# Antibody swaps against a Pedobacter MerR-like DNA binding protein

The starting design is an antibody Fv set against a mostly helical surface of a MerR-like DNA binding protein from Pedobacter. All structures and binding effects here are computed predictions, not experimental findings.

Target: MENELITIRDYCVNYAIDPSFIQALEESGLIVLTIIDGNKFLHFEQLMEMDRYVHFHYDLEINIEGIDAIMNLLQKVKHMQHEIEHLKTHIHIHEGH

Starting design: VH: EVQLVESGAEVKKPGSSVKVSCKASGYIFFLYDIHWVRQAPGQGLEWMGGIAPIFGRAYYAQKFQGRVTITADESTSTAYMELSSLRSEDTAVYYCARTDFLDDDYLDVWGQGTTVTVSS VL: QSALTQPASVSGSLGQSVTISCTGTSSDVGYYGYFSWYQQHPGKAPNLMIYETTRLSGVSNRFSGSKSGNTASLTISGLQAEDEADYYCSSVALRGRYVFGGGTKLTVL

Structure prediction before any mutation:
């Protein structure tokens, strides 16, 4: 557990991230931070997710509310795309008779 | 079925510009970012920048900021990279490649590459 | 200068195993630990082989990826002549930037 943690302070300093952005992500429910002795940490497993939010905000200039909406909408689009590909496979199998 | 097909080879003079196209097919275009990676003869891969077509927003490696412009046209599922003020060291193969906007951070499909030769 | 360090070359005999390492050399890369591996034959585009430890569809099970700390490793077992190629590791640095290692030339003896 401890070997796979980074403090929010270290994360923000190392990656030039405004700490208020991390707070906003937490308050919006987009990430869940680990709290040990009153200090906030990220698991290394969360770094891919954080990179996505950082990219959206700093590279694409999207605010927190926009990130939340985008994550929800694009997950639905990808689900629909998966269902379309599945249905195409099912139709192909039936046509093979 | 998923493909990125790039425009043909270019020979350019120093000081001019080149614009390479990358036509995507077989997937929903805006679900993926398009990245540009170049490779000079005998050299490694060098990331230049990318674009999120859903927002029309490009982002660039600092080395190329000011010289490269990346755009996308959703109606034709095509991304473009334009490099200006060409010099002989810009001679390279220019690849486009895609990455999933939401899930994975790897370049899963690559174009065939466009050779750009800058010579006098 | 690459934030990912790879050996310039490795070699192995047919049927042997070889391992190519990739180590993050900066704070921009050291926390991610998410590596991908690309194979490139002469005159061809790079081809994604492995993301982290997962092989892409159609990639031989002779290729495997592993990771320990900031170091990723690509292992090729049962080495074959067609494995002779350049191999690049990559990671995503923060702010959406892709970083490539300098590449490793694999020679099959």
């Amino acid at each position: 557990m401890e070997n796979e943690l980074i403090t929010i302070r270290d994360y923000c300093v190392n990656y030039a991230i405004d700490p208020s952005f991390i707070q906003a992500l937490e308050e919006s429910g987009l990430i869940v931070l680990t709290i040990i002795d009153g200090n906030k940490f990220l698991h290394f497993e969360q770094l891919m997710e954080m990179d996505r939010y950082v990219h959206f905000h700093y590279d694409l200039e999207i605010n927190i509310e926009g990130i939340d909406a985008i994550m929800n909408l694009l997950q639905k689009v990808k689900h629909m795309q998966h269902e379309i590909e599945h249905l195409k496979t099912h139709i192909h199998i039936h046509e093979g008779h | 079925e998923v493909q990125l097909v790039e425009s043909g080879a270019e020979v350019k003079k120093p000081g001019s510009s080149v614009k390479v196209s990358c036509k995507a097919s077989g997937y929903i275009f805006f679900l993926y970012d398009i990245h540009w990676v170049r490779q000079a003869p005998g050299q490694g891969l060098e990331w230049m920048g990318g674009i999120a077509p859903i927002f029309g927003r490009a982002y660039y490696a600092q080395k190329f900021q000011g010289r490269v412009t990346i755009t996308a046209d959703e109606s034709t599922s095509t991304a473009y990279m334009e490099l200006s003020s060409l010099r002989s060291e810009d001679t390279a193969v220019y690849y486009c490649a895609r990455t999933d906007f939401l899930d994975d951070d790897y370049l899963d499909v690559w174009g065939q590459g466009t050779t750009v030769t800058v010579s006098s | 200068q690459s934030a990912l360090t790879q050996p310039a070359s490795v070699s192995g005999s047919l049927g042997q195993s070889v391992t190519i390492s990739c180590t993050g050399t900066s704070s921009d890369v050291g926390y991610y630990g998410y590596f991908s591996w690309y194979q490139q034959h002469p005159g061809k585009a790079p081809n994604l082989m492995i993301y982290e430890t997962t092989r892409l569809s159609g990639v031989s099970n002779r290729f495997s990826g592993s990771k320990s700390g900031n170091t990723a490793s690509l292992t090729i077992s049962g080495l074959q002549a067609e494995d002779e190629a350049d191999y690049y590791c990559s990671s995503v640095a923060l702010r959406g930037r892709y970083v490539f290692g300098g590449g490793t030339k694999l020679t099959v003896l």

Residues are numbered sequentially along each chain, without an antibody numbering scheme. From CDR-H3, heavy-chain F101 and L102 cover a hydrophobic patch of target F56, L60, I70, M71 and L74, while heavy-chain D100 pairs with target K78. From CDR-H2, heavy-chain F55 meets target I62 and I70, heavy-chain R57 pairs with target E61, and heavy-chain Y59 lies across target H55, D59 and L60. CDR-H1 reaches target V77 and Q81. The light chain sits mainly around target L47 and M48, with CDR-L3 extending to target Y15, D51, Y58 and D59.

Each trial modifies the best design so far, the incumbent, and is compared with it.

## Trial 1: heavy-chain D103N, light-chain Y51F/R95K

Predicted engagement of the target wanes with heavy-chain D103N and light-chain Y51F/R95K. In the incumbent, light-chain R95 hydrogen-bonds to the target A16 backbone, light-chain Y51 rests on target M48, and heavy-chain D103 grazes target R52 and K78. Removing an acid near those basic residues may be costly, but the variant's placement is too uncertain to tell.

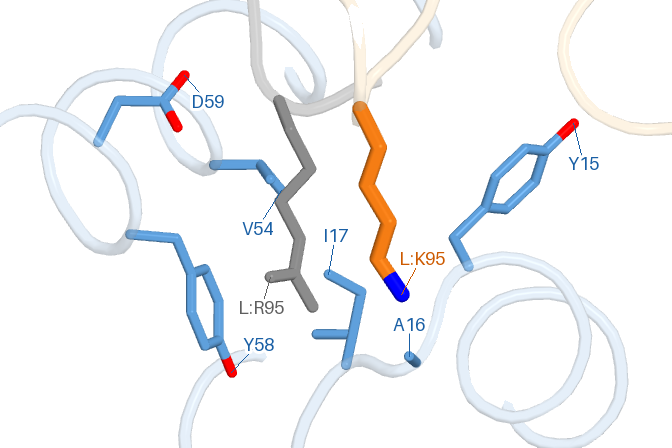
Light-chain R95K is overlaid on the earlier pose near target Y15, A16, Y58 and D59, with the old side chain gray, the new one orange and target residues blue. Each close-up shows one of several predicted models, with close polar atoms joined by dashes; the text counts only contacts that most of the models share.

## Trial 2: heavy-chain R57K/D103E, light-chain Y31L

The model estimates that heavy-chain R57K/D103E with light-chain Y31L leaves binding about the same, so the incumbent stays. Heavy-chain K57 preserves the salt bridge to target E61, and heavy-chain E103 leans on target K78. Light-chain L31 gains a backbone hydrogen bond to target Y15, while light-chain Y34 loses its bond to target F44. Gains and losses may cancel.

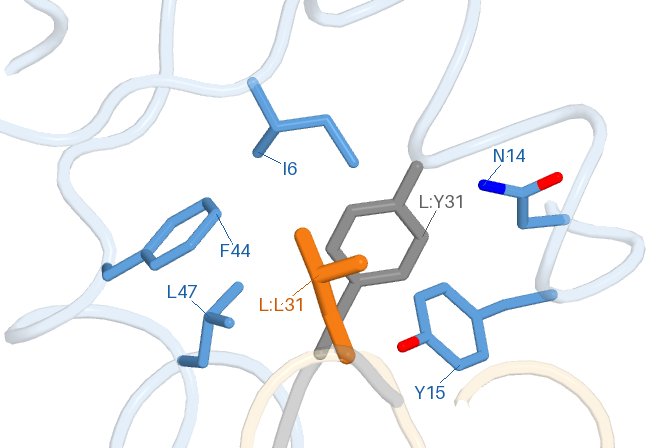
Light-chain Y31L is shown with target I6, N14, Y15, F44 and L47.

## Trial 3: heavy-chain L31I, light-chain R95T

The form carrying heavy-chain L31I and light-chain R95T is predicted to grip the target less tightly. Isoleucine reshapes a side chain that rests on target V77, and threonine is probably too short to reproduce arginine's contacts with target A16 and Y58. Neither explanation can be checked, because no reliable pose emerges.

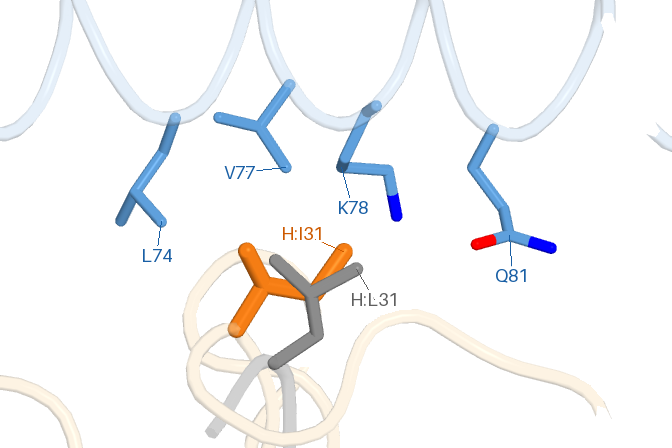
Heavy-chain L31I is shown with target L74, V77, K78 and Q81.

## Trial 4: heavy-chain D100R, light-chain Y34F

Following heavy-chain D100R and light-chain Y34F, the complex shows essentially unchanged predicted binding, and neither swap is kept. The first reverses the charge that pairs with target K78, and the second removes the hydroxyl available to the target F44 backbone. Both interactions may be dispensable, although the new contacts are unresolved.

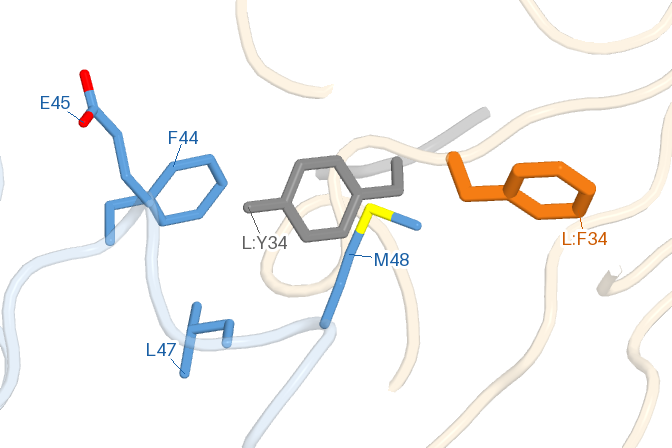
Light-chain Y34F is shown with target F44, E45, L47 and M48.

## Trial 5: heavy-chain D33Q, light-chain G30R

Heavy-chain D33Q with light-chain G30R renders the binder stickier in the prediction, and this variant becomes the incumbent. Heavy-chain Q33 hydrogen-bonds to target H55, which the aspartate only brushes. Light-chain R30 just reaches target F44, where glycine has no stable contact.

Charges also pair up elsewhere. Heavy-chain D104 and D105 form salt bridges with target R52, heavy-chain D105 no longer crowds the like charge of target D51, and light-chain R95 pairs with target D59. This better electrostatic fit plausibly contributes, though neither swap can be credited alone.

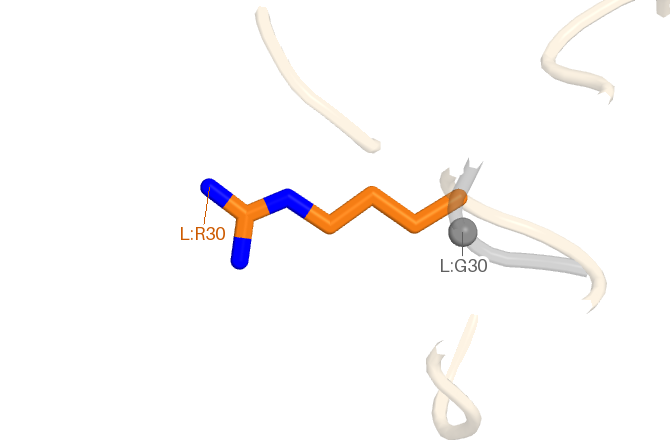
Light-chain G30R is shown with the old binder laid onto the new pose and no target residue near enough to draw.

## Trial 6: heavy-chain R57K/Y59H, light-chain Y31L

Heavy-chain R57K/Y59H with light-chain Y31L reads as a loss for predicted binding. The variant cannot be placed with confidence. Two of its swaps appear in the neutral trial 2, on a different background, which casts suspicion on heavy-chain Y59H. A smaller, more polar ring may cover target H55, D59 and L60 less well.

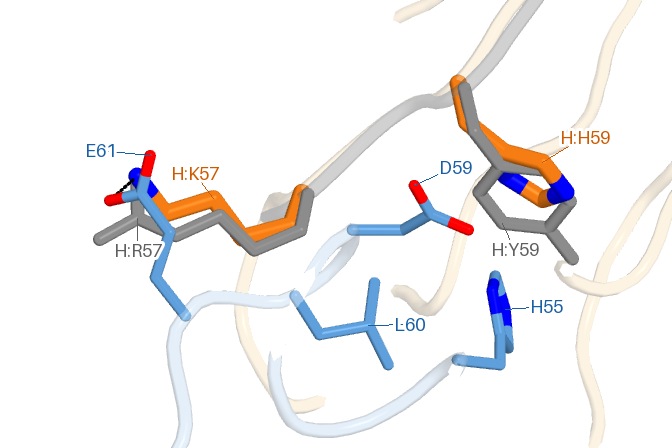
Heavy-chain R57K/Y59H is shown with target H55, D59, L60 and E61.

## Trial 7: heavy-chain Q33S, light-chain L94R

Modelled engagement weakens with heavy-chain Q33S and light-chain L94R. Serine probably cannot span glutamine's hydrogen bond to target H55, and arginine puts a charge where leucine lies against target Y15 and D51. Without a dependable pose, these remain inferences.

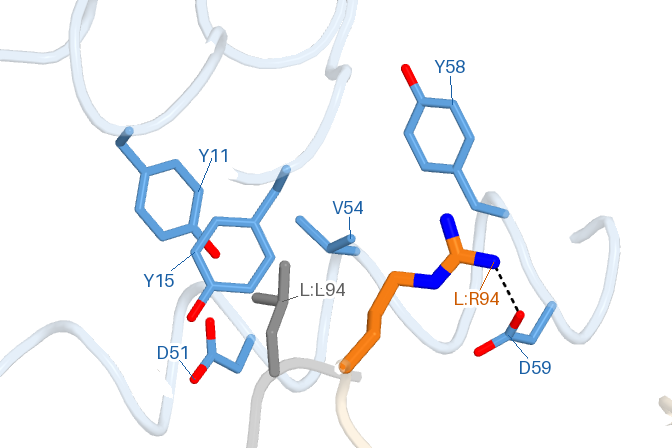
Light-chain L94R is shown with target Y11, Y15, D51, V54, Y58 and D59.

## Trial 8: heavy-chain L102I/D104M, light-chain L94F

The model estimates that heavy-chain L102I/D104M with light-chain L94F boosts binding, and all three swaps are carried forward. Heavy-chain I102 keeps the backbone hydrogen bond to target R52 and the packing against target M71 and L74, but leaves target Q75. Heavy-chain M104 trades a salt bridge with target R52 for contact with target H55. Light-chain F94 stays on target Y15 and meets target V54 in place of D51.

A nonpolar neighbour should suit a hydrophobic side chain better than an acid does. Improved packing is therefore a reasonable explanation, though the contributions cannot be separated.

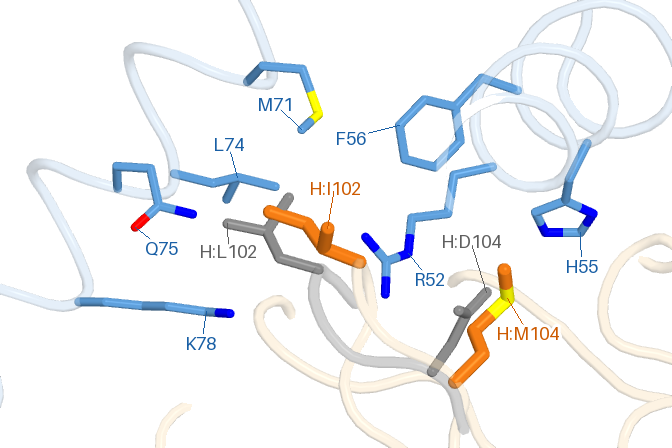
Heavy-chain L102I/D104M is shown with target R52, H55, F56, M71, L74, Q75 and K78.

## Trial 9: heavy-chain F101L, light-chain R30Y/R97Y

With heavy-chain F101L and light-chain R30Y/R97Y, the binder is expected to hold the target less tightly. Heavy-chain L101 retains target L74 but loses F56, L60 and I70, suggesting that leucine underfills the patch. Light-chain Y97 gives up the salt bridge to target D59. New packing by light-chain Y30 against target Y11, Y15 and L47 apparently does not compensate.

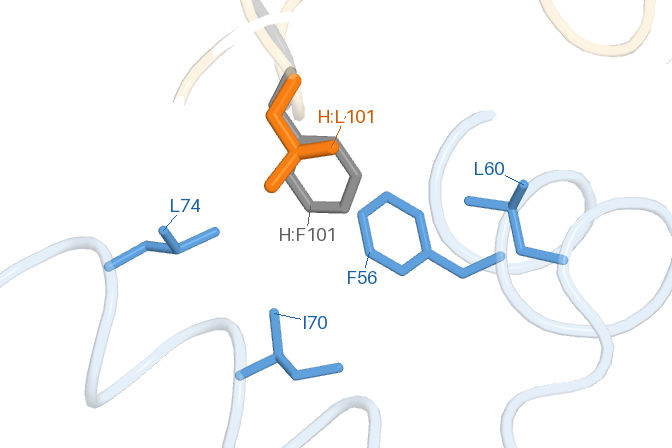
Heavy-chain F101L is shown with target F56, L60, I70 and L74.

## Trial 10: heavy-chain R57N, light-chain Y31W/F94A

After heavy-chain R57N and light-chain Y31W/F94A, computed binding is about level, and the incumbent stands. Heavy-chain N57 keeps target L60 but loses the salt bridge to target E61. Light-chain W31 leaves target Y15 and L47, while light-chain A94 keeps target Y15 without V54. The heavy chain gains packing against target L74 and Q75, but the contacts do not fully explain this tolerance.

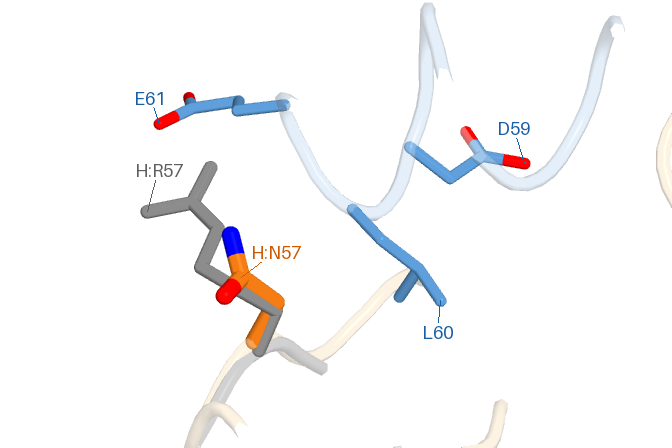
Heavy-chain R57N is shown with target D59, L60 and E61.

## Trial 11: heavy-chain L31F, light-chain R30K

Heavy-chain L31F with light-chain R30K is predicted to make the binder less sticky. Heavy-chain F31 extends beyond target V77 to L74 and Q81, while heavy-chain I28 loses its own contact with target Q81. Light-chain K30 merely skims target F44. The larger ring may displace its neighbour, so its added contacts need not improve the fit.

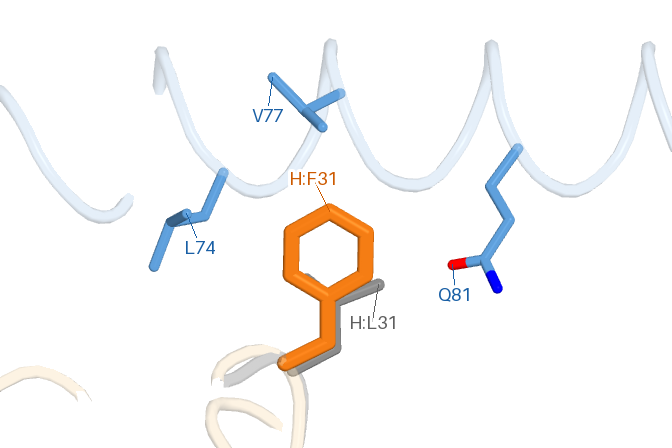
Heavy-chain L31F is shown with target L74, V77 and Q81.

## Trial 12: heavy-chain Y59T/D103N, light-chain R97K

Heavy-chain Y59T/D103N with light-chain R97K amounts to a large loss for predicted binding. Heavy-chain T59 still touches target D59 but no longer H55. Heavy-chain N103 reduces a salt bridge with target R52 to simple packing. Light-chain K97 loses the bridge to target D59 despite keeping its charge, which suggests that arginine's reach and shape matter. All three changes could contribute.

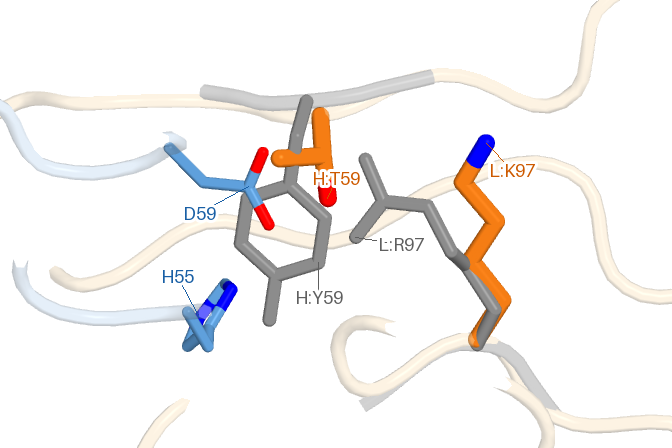
Heavy-chain Y59T and light-chain R97K are shown with target H55 and D59.

## Trial 13: heavy-chain L31K/Q33H, light-chain Y31M

Computed engagement declines with heavy-chain L31K/Q33H and light-chain Y31M. Heavy-chain K31 makes only glancing contact with the nonpolar target V77, heavy-chain H33 touches target H55 without the hydrogen bond, and light-chain M31 slips off target Y15 and L47. CDR-H3 also loses a salt bridge to target K78 and packing against target M71, so the cost may be spread widely.

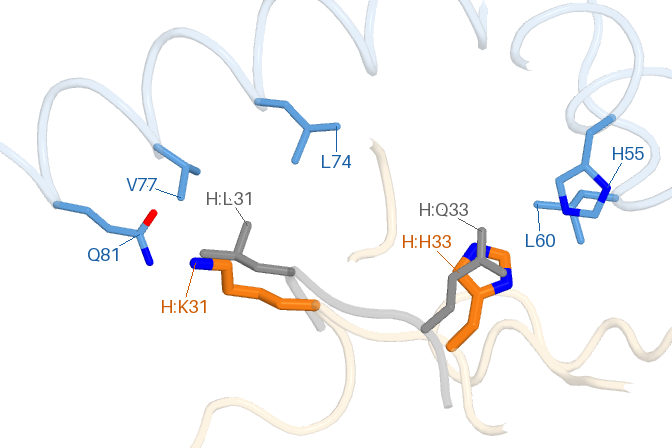
Heavy-chain L31K/Q33H is shown with target H55, L60, L74, V77 and Q81.

## Trial 14: heavy-chain I28L, light-chain R30T/Y31L

By the model's estimate, heavy-chain I28L with light-chain R30T/Y31L strengthens binding, making this the incumbent. The contacts explain little. Heavy-chain L28 sits more loosely by target Q81, light-chain position 30 has no stable partner before or after, and light-chain L31 covers target Y15 and L47 as tyrosine does. Heavy-chain I102 regains target Q75, but it also does so in the neutral trial 10.

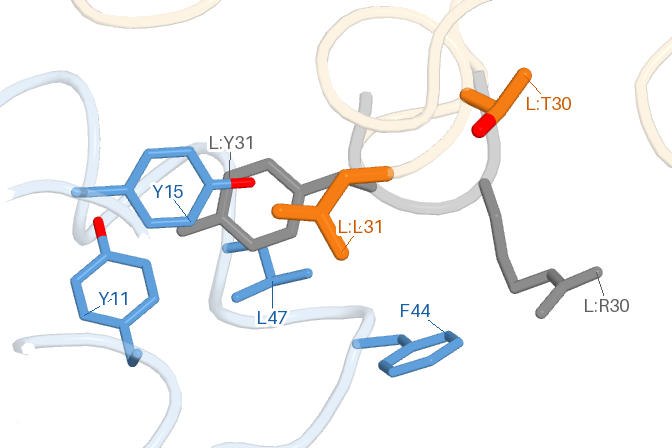
Light-chain R30T/Y31L is shown with target Y11, Y15, F44 and L47.

## Trial 15: heavy-chain L28S, light-chain L31M/R97N

The form with heavy-chain L28S and light-chain L31M/R97N is predicted to grip far less tightly. Heavy-chain S28 gains a hydrogen bond to target Q81, but light-chain M31 loses target L47, and heavy-chain D103 loses its backbone bond to target R52. The short, neutral light-chain N97 forfeits the salt bridge to target D59, a likely contributor given trials 9 and 12.

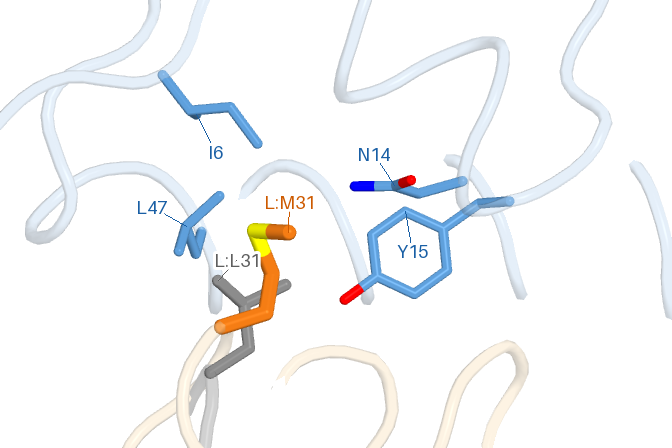
Light-chain L31M is shown with target I6, N14, Y15 and L47.

## Trial 16: heavy-chain Y59V, light-chain Y32E

Following heavy-chain Y59V and light-chain Y32E, modelled binding is severely impaired. Heavy-chain V59 keeps target D59 but loses H55 and L60. Light-chain Y32 lies against target L47, M48 and D51 and hydrogen-bonds to the last, whereas glutamate holds none of them. Lost aromatic surface probably hurts, and repulsion from target D51 may add to it.

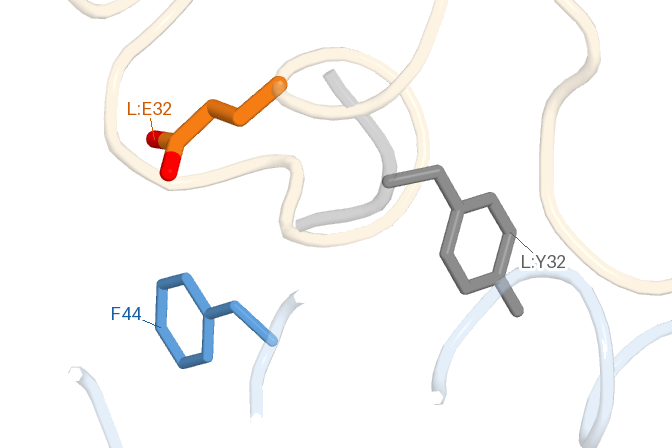
Light-chain Y32E is shown with target F44, the old binder laid onto the new pose.

## Trial 17: heavy-chain R57K, light-chain D28E

Heavy-chain R57K with light-chain D28E leaves the binder about as sticky in the prediction, and the incumbent is retained. Lysine maintains the contact with target L60 and the salt bridge to target E61. Either acid at light-chain position 28 only grazes target Y15. Little changes in charge or contact, which fits the outcome.

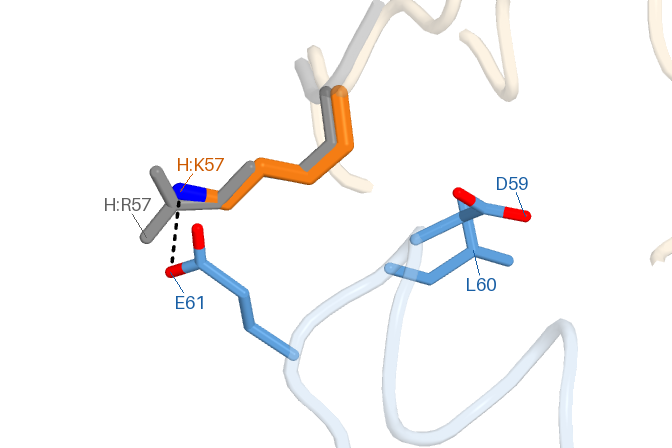
Heavy-chain R57K is shown with target D59, L60 and E61.

## Heavy-chain I28L/D33Q/L102I/D104M, light-chain G30T/Y31L/L94F

The best design overall comes from trial 14 and builds on trials 5 and 8. Its predicted binding is far better than that of the starting design, and its interface is modelled with moderate confidence.

Final design: VH: EVQLVESGAEVKKPGSSVKVSCKASGYLFFLYQIHWVRQAPGQGLEWMGGIAPIFGRAYYAQKFQGRVTITADESTSTAYMELSSLRSEDTAVYYCARTDFIDMDYLDVWGQGTTVTVSS VL: QSALTQPASVSGSLGQSVTISCTGTSSDVTLYGYFSWYQQHPGKAPNLMIYETTRLSGVSNRFSGSKSGNTASLTISGLQAEDEADYYCSSVAFRGRYVFGGGTKLTVL

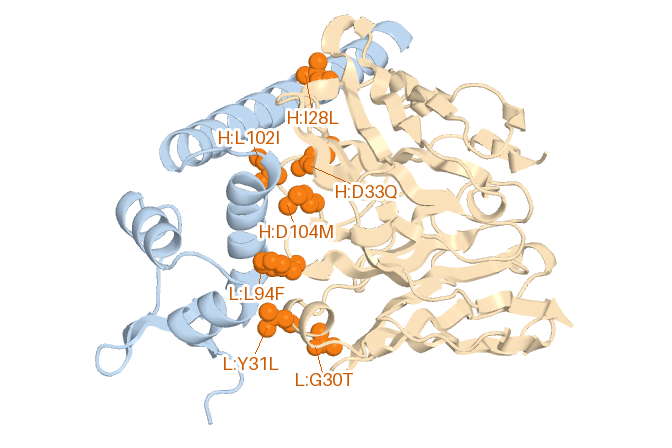
The whole final complex is shown with the target pale blue, the binder pale orange and side chains that differ from the start as orange spheres.

## What the target wants from a binder

Every trial combines swaps, so preferences at single positions are inferred. The predictions favor broad aromatic coverage: heavy-chain F101 on target F56, L60, I70 and L74, heavy-chain Y59 across target H55, D59 and L60, and light-chain Y32 on target L47, M48 and D51. Around these rings they favor nonpolar side chains, with heavy-chain L31 on target V77, heavy-chain I102 on target M71 and L74, heavy-chain M104 by target H55, and light-chain L31 and F94 against target Y15.

Among polar contacts, the best-supported preference is light-chain R97 paired with target D59, since every replacement loses that bridge and accompanies weaker predicted binding. The predictions also favor heavy-chain Q33 as a hydrogen-bond partner for target H55, light-chain R95 near target D59, and the acidic heavy-chain D103 and D105 facing target K78 and R52. Heavy-chain positions 57 and 100 appear more forgiving, and alanine at light-chain position 94 is tolerated in one combination.

The predictions argue against shrinking the aromatics at heavy-chain positions 59 and 101, replacing heavy-chain L31, neutralizing heavy-chain D103 or placing an acid beside target D51. They also disfavor giving up light-chain R95 or R97, even for lysine.